Mutational analysis of an antibody Fv designed against a HicB family antitoxin

The target was a bacterial HicB family antitoxin from a type II toxin-antitoxin system, modelled with this sequence: MPDLPAYAYRTSWSDRDGECVATCDEIPGLSGLAPTPGRAIEELEVTIRAWLDYLAAHGLPVPPPSAVPFRRHER

The starting binder was an antibody Fv with these variable domains: VH: EVQLQESGPGLVQPSQSLSITCTVSGFLLSYYFIHWVRQSPGKGLEWLGVISNDGDNQYNAAFISRLSISKDNSKSQVFFKMNSLQTNDTAIYFCVRLDLSRIAFDYWGQGTLVTVSA VL: DVLMTQTPLSLPVSLGDQASISCRSSQTLLDDYGFHAVEWYLQKPGQSPKLLIYKGSKRASGVPDRFSGSGSGTDFTLKISRVEAADLGVYYCFQNLHLPHTFGGGTKLEIK

Predicted starting complex, target first:
Amino acid sequence: MPDLPAYAYRTSWSDRDGECVATCDEIPGLSGLAPTPGRAIEELEVTIRAWLDYLAAHGLPVPPPSAVPFRRHER
Amino acid sequence: EVQLQESGPGLVQPSQSLSITCTVSGFLLSYYFIHWVRQSPGKGLEWLGVISNDGDNQYNAAFISRLSISKDNSKSQVFFKMNSLQTNDTAIYFCVRLDLSRIAFDYWGQGTLVTVSA
Amino acid sequence: DVLMTQTPLSLPVSLGDQASISCRSSQTLLDDYGFHAVEWYLQKPGQSPKLLIYKGSKRASGVPDRFSGSGSGTDFTLKISRVEAADLGVYYCFQNLHLPHTFGGGTKLEIK
């Protein structure tokens, strides 16, 4: 399977669901839920792959990553 | 308390344009796609088109020449416009939320009946 | 366009019966991830359709486990293990893999 775009992942704990929630900044409507942050990211990535295929089937643009590739913090 | 509510004209004359406003609450339009579906006795349920969370469109090819969908995220409103109506465009028109994770229509508006009659 | 053919058009039942509704597509609905891009909706009289099943077999939130979806490729089935009065209405299958997306013609579940 091709590599996903370098999306910006975030994880947090949901007290209501008793699970970790993973999201990405570029596609705010997607989430992955699992007992641990690493598993939540894995679930999110499955969802992202299916979603990008859906966008392609609709002729809709794939969101580009918002993060700049590795940058030195000094200018 | 996700809700979608269509507001349309009710009666339209042939050859005129149709405008429907879908007002949403309980979610942000920047997080979800909104699809449009209509239901008629002759053709049942028909998918018409979609506006993405980012405002991009895709339309059913049968309608693409006369259909446009737009939105205003800040007003939580989606606008459906279709030109050159004929009597066979009489239907109940729905705006419908697509959940991106499930890739399924998880919430439908109540629908608005549009009658095209001379 | 992908044709979605539902059978039967009308399904009379007694309460407590098992019901089975078929949907056949003119093209495969298997996606690259092993899920089927098929959904089932119930429209009760005077209401909008409501999602029951997505990805071929997954139940939507709040849908009782007496509803199950199955099938592969081009042949899909919705089963209701014990029909209740709240289950009466028209069931639609829907494909969301190919443009334009298309619905089946509906199956009316009604009391004998």

Binder residues are labelled HC (heavy chain) or LC (light chain) and numbered sequentially along each chain, while unlabelled residues belong to the target. All structures and binding outcomes were computational estimates, and none was measured.

The site comprised a helical face from V46 to H58 and two loops, I27 to S31 and G59 to P61. The heavy chain covered the hydrophobic residues around W51 and Y54 and reached both loops, while the light chain faced R49, A50, D53 and H58. Each candidate was made from the baseline, the best design up to that point, and compared with it.

(1) The first candidate carried HC D56E/LC L97V. HC D56, in CDR-H2, lay against P61, and LC L97, in CDR-L3, only grazed A57. Predicted binding was equivalent to that of the baseline, which was retained. The glutamate still met P61 and the valine still grazed A57, suggesting that these peripheral positions could absorb small changes in length.

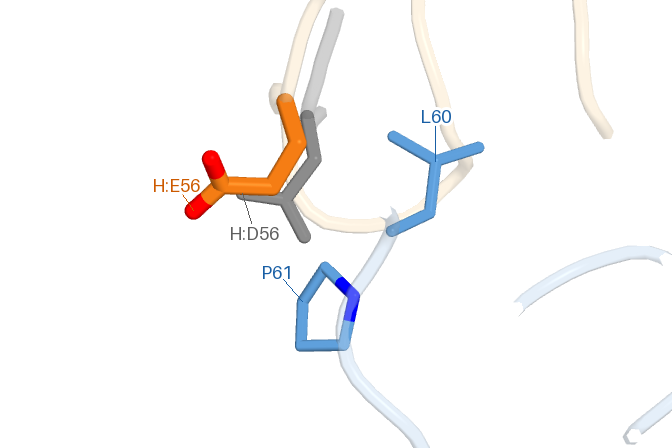
HC D56E is shown with target L60 and P61, with the old side chain in gray, the new one in orange and target residues in blue. Here and below, any dashes link polar atoms that lie close in one sampled model; only those that persist from model to model count as bonds in the text.

(2) HC I103L altered a CDR-H3 residue that rested on A50, W51 and Y54. Adding it was expected to weaken binding, and it was set aside. The complex could not be modelled with confidence, so the leucine's contacts were unknown. Because the two residues are isomers, the fit against the helix may have depended on where the side chain branched.

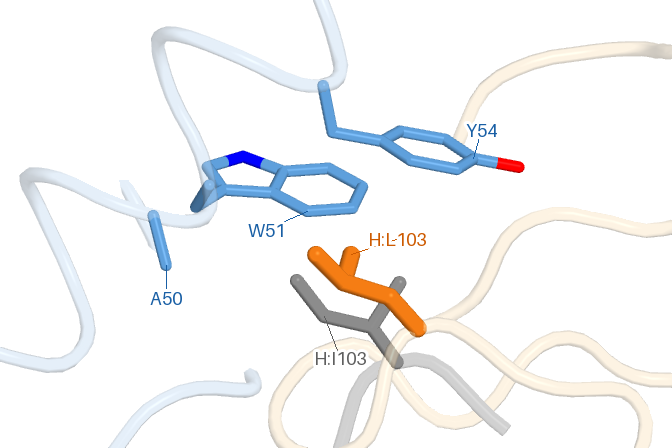
HC I103L is shown with target A50, W51 and Y54.

(3) LC N96S shortened a CDR-L3 residue in marginal contact with Y54. It seemed to leave predicted affinity intact and was not adopted. The serine only brushed Y54 and H58, so neither small polar side chain appeared to contribute much.

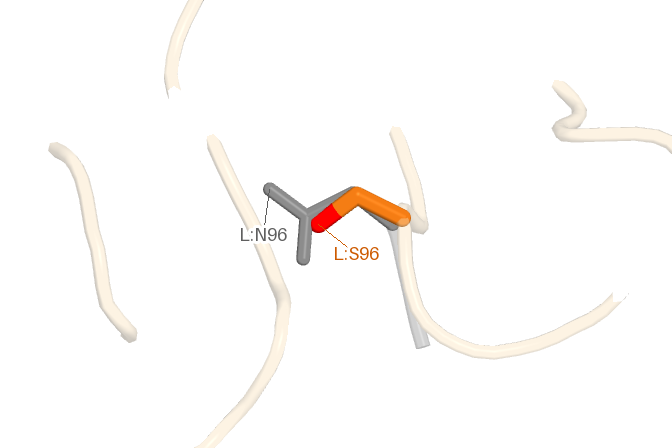
LC N96S is shown alone, as no target residue was close enough to be drawn.

(4) In HC S30P/L100I, the CDR-H1 serine had no persistent target contact, whereas the CDR-H3 leucine sat against G29, L30 and W51. Modelling suggested poorer binding, and the baseline stood. The proline made no steady contact and the isoleucine kept the leucine's partners, but the hydrogen bond from HC S101 to the backbone of S31 disappeared. Branching nearer the backbone may have shifted CDR-H3, although an effect of the proline on CDR-H1 could not be excluded.

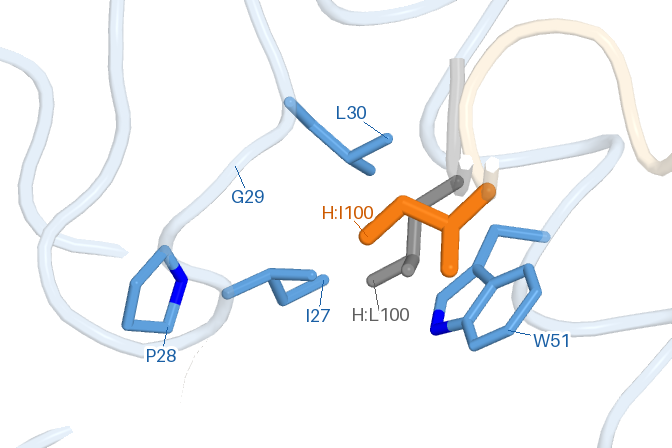
HC L100I is shown with target I27, P28, G29, L30 and W51.

(5) HC Y31L/L100F replaced the CDR-H1 tyrosine lying on P28 and the leucine contacting G29, L30 and W51. Set against the baseline, its predicted binding was far inferior, and it was discarded. No reliable binding geometry emerged. Loss of an aromatic ring against the proline or crowding by the phenylalanine could have been responsible, and the two were not separable.

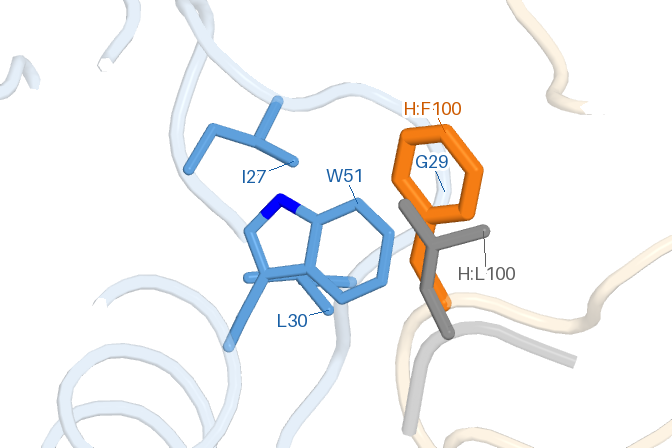
HC L100F is shown with target I27, G29, L30 and W51.

(6) The next candidate was HC V50I/LC D32N. HC V50, in CDR-H2, scarcely reached H58, and LC D32, in CDR-L1, placed a negative charge near D53. Computed binding was better, and this candidate became the baseline. The longer isoleucine packed against H58, while the neutral asparagine touched D53 lightly. Improved packing and relief of repulsion were both plausible causes, but neither mutation was tested alone.

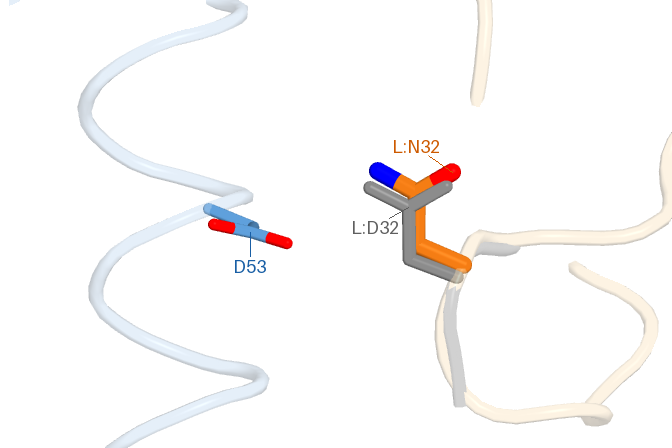
LC D32N is shown with target D53.

(7) HC S30A/LC L99I changed the serine that lacked a steady contact and a CDR-L3 leucine resting on H58. The pair was expected to make no real difference to binding and was not kept. The alanine formed no lasting contact and the isoleucine still lay on H58, which apparently accommodated either branching pattern.

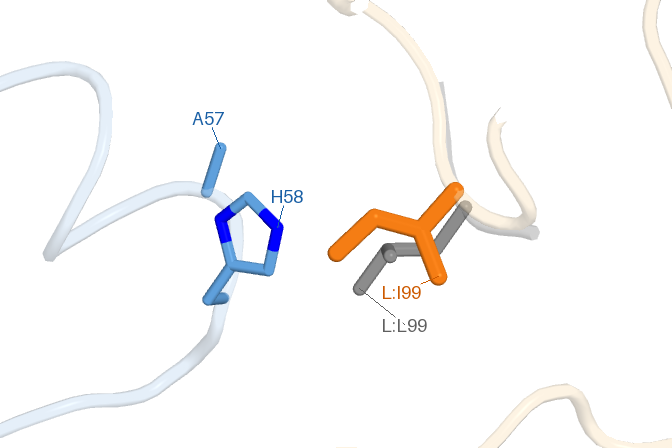
LC L99I is shown with target A57 and H58.

(8) HC Y31F/LC Y33R replaced two tyrosines. HC Y31 lay on P28, while LC Y33, in CDR-L1, packed along R49, A50 and D53 and hydrogen-bonded to D53 and the backbone of R49. Predicted affinity seemed essentially unchanged, so the baseline remained. The phenylalanine preserved the P28 contact without a hydroxyl group. The arginine formed a salt bridge with D53, but lost the A50 contact and the backbone hydrogen bond and lay against the positively charged R49. Its gains and costs may have cancelled.

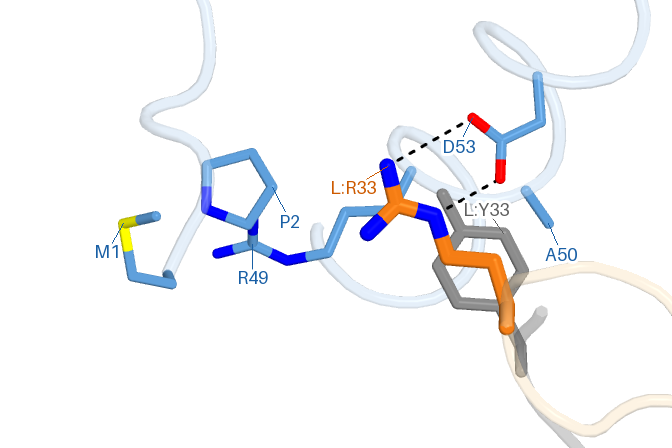
LC Y33R is shown with target M1, P2, R49, A50 and D53.

(9) HC L98F enlarged a CDR-H3 residue in contact with W51 and Y54. The calculation suggested much poorer binding, and the mutation was rejected. The phenylalanine kept both partners, but Y54 lost its packing with HC F33 and its hydrogen bond with HC H35, and HC L100 lost contact with G29. In this baseline, the larger ring probably made room for itself at its neighbours' expense.

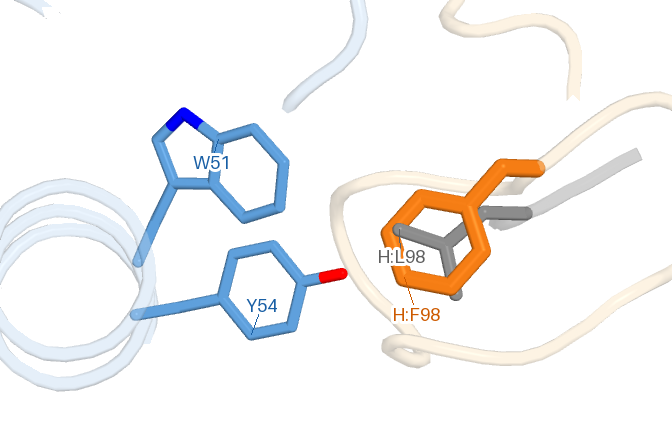
HC L98F is shown with target W51 and Y54.

(10) HC S101V replaced the CDR-H3 serine that hydrogen-bonded to the backbone of S31. Its predicted binding was far inferior to that of the baseline, which was kept. The model gave no dependable placement for the variant. Valine lacks a hydroxyl and is bulkier, so it may have removed a polar anchor while crowding the target loop.

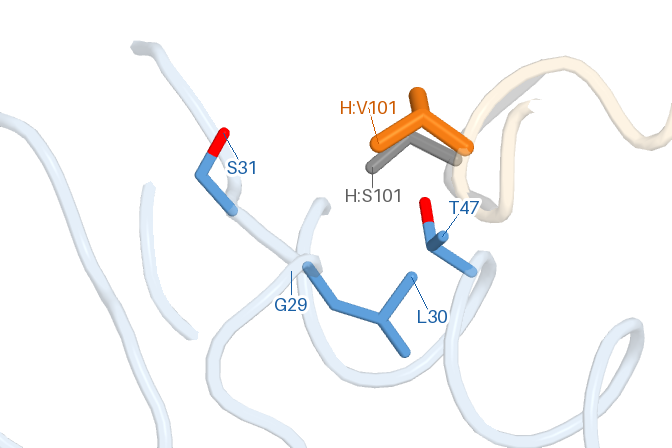
HC S101V is shown with target G29, L30, S31 and T47.

(11) HC Q58K changed a CDR-H2 glutamine that packed against target H58 and hydrogen-bonded to its backbone. Computed binding was better, and the lysine entered the baseline. It retained the packing, although the hydrogen bond was absent from this model, so the contacts did not explain the gain. One possibility was that a positive charge suited the end of the helix, where backbone carbonyls are exposed.

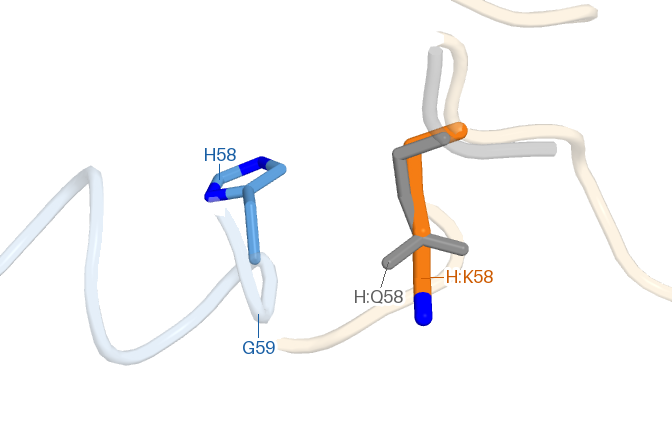
HC Q58K is shown with target H58 and G59.

(12) LC Y33V shortened the tyrosine that, in this baseline, touched R49 and D53 and hydrogen-bonded to the backbone of R49. The mutation was expected to tighten binding and was carried forward. The valine gave up the hydrogen bond but packed on R49, A50 and D53. LC N32 now lay against D53 and HC K58 reached L60, although the acidic LC D31 also came near D53. A compact hydrophobic side chain may have let the binder settle closer to the helix than tyrosine or arginine had.

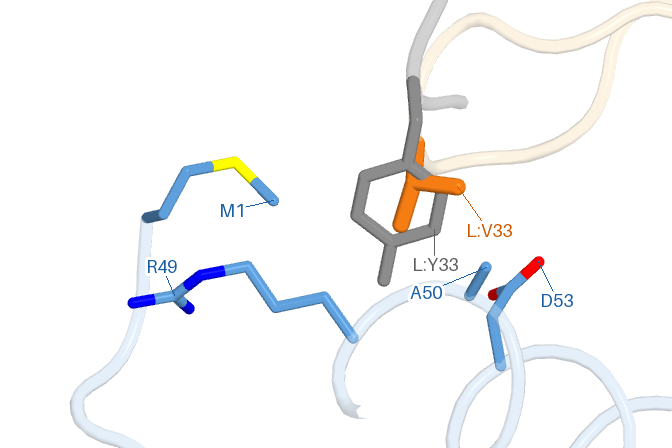
LC Y33V is shown with target M1, R49, A50 and D53.

(13) HC F33D replaced the CDR-H1 phenylalanine that spanned W51, Y54, L55 and L60. It seemed to diminish predicted affinity and was dropped. The aspartate reached only W51, and a new contact between HC K58 and G59 evidently did not compensate. A short, charged side chain was probably a poor cover for this broad hydrophobic patch.

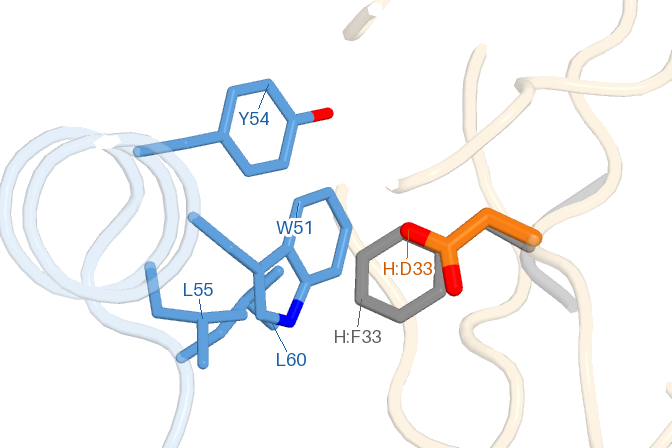
HC F33D is shown with target W51, Y54, L55 and L60.

(14) HC L98F/LC D31N combined a second test of phenylalanine in place of the leucine on W51 and Y54 with neutralisation of the CDR-L1 aspartate near D53. Modelling suggested roughly unchanged binding, and neither mutation was adopted. The phenylalanine kept the leucine's partners, while the asparagine only skimmed D53. The contacts of HC F33 with Y54 and HC L100 with G29 were again lost, as was that of LC N32 with D53. However, hydrogen bonds appeared from the LC L97 backbone to H58 and from LC H101 to Y54. These bonds or the reduced repulsion may have offset the ring's cost, but the baseline had also changed since candidate 9, so LC D31N could not be credited.

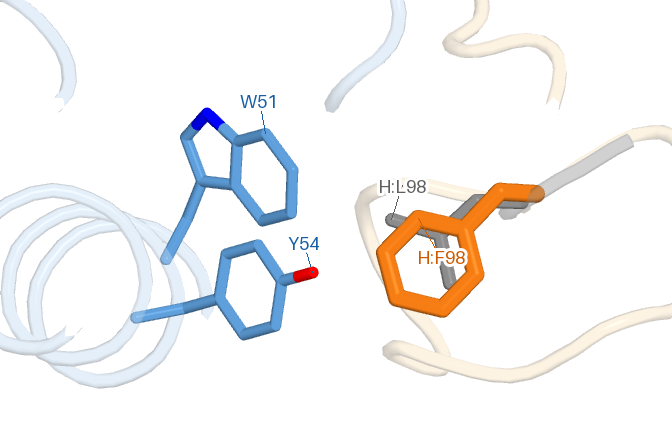
HC L98F is shown with target W51 and Y54.

(15) HC Y31M/I103V altered the tyrosine on P28 and the isoleucine on A50, W51 and Y54. Against the baseline, its predicted binding was far inferior, and it was not retained. The methionine still touched P28, and the valine kept W51 and Y54 but no longer reached A50. A gap against the helix, loss of the aromatic ring, or both could have accounted for the decline.

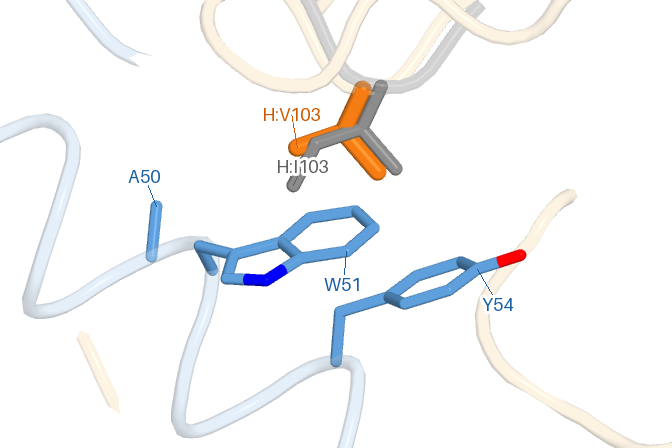
HC I103V is shown with target A50, W51 and Y54.

The best design overall was candidate 12, which carried HC V50I/Q58K and LC D32N/Y33V: VH: EVQLQESGPGLVQPSQSLSITCTVSGFLLSYYFIHWVRQSPGKGLEWLGIISNDGDNKYNAAFISRLSISKDNSKSQVFFKMNSLQTNDTAIYFCVRLDLSRIAFDYWGQGTLVTVSA VL: DVLMTQTPLSLPVSLGDQASISCRSSQTLLDNVGFHAVEWYLQKPGQSPKLLIYKGSKRASGVPDRFSGSGSGTDFTLKISRVEAADLGVYYCFQNLHLPHTFGGGTKLEIK

Its predicted binding was far better than that of the starting Fv, and its interface was modelled with confidence. In the final model, LC N32 hydrogen-bonded to D53 and LC F35 packed on V46 and A50. HC K58 hydrogen-bonded to the backbone of H58, a bond that had thus varied between models.

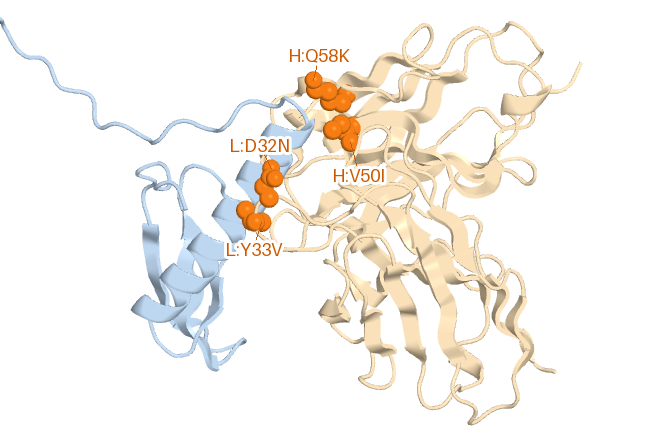
The final complex is shown with the target in pale blue, the binder in pale orange and side chains differing from the start as orange spheres.

Taken together, the predictions favoured closely fitted hydrophobic side chains around W51 and Y54: phenylalanine at HC 33, leucine at HC 98 and HC 100, and isoleucine at HC 103. On the neighbouring loop they favoured serine at HC 101 for the S31 backbone and, less certainly, an aromatic ring at HC 31 over P28. Along R49, A50 and D53 they preferred a compact valine at LC 33, and near H58 a lysine at HC 58. Neutral asparagine at LC 32 and isoleucine at HC 50 were supported only as a pair. Conservative changes were tolerated at HC 56 and at LC 96, 97 and 99. The predictions argued against placing an acid on the hydrophobic patch, removing the hydroxyl of HC S101, or resizing or rebranching the CDR-H3 hydrophobic residues, none of which yielded a gain.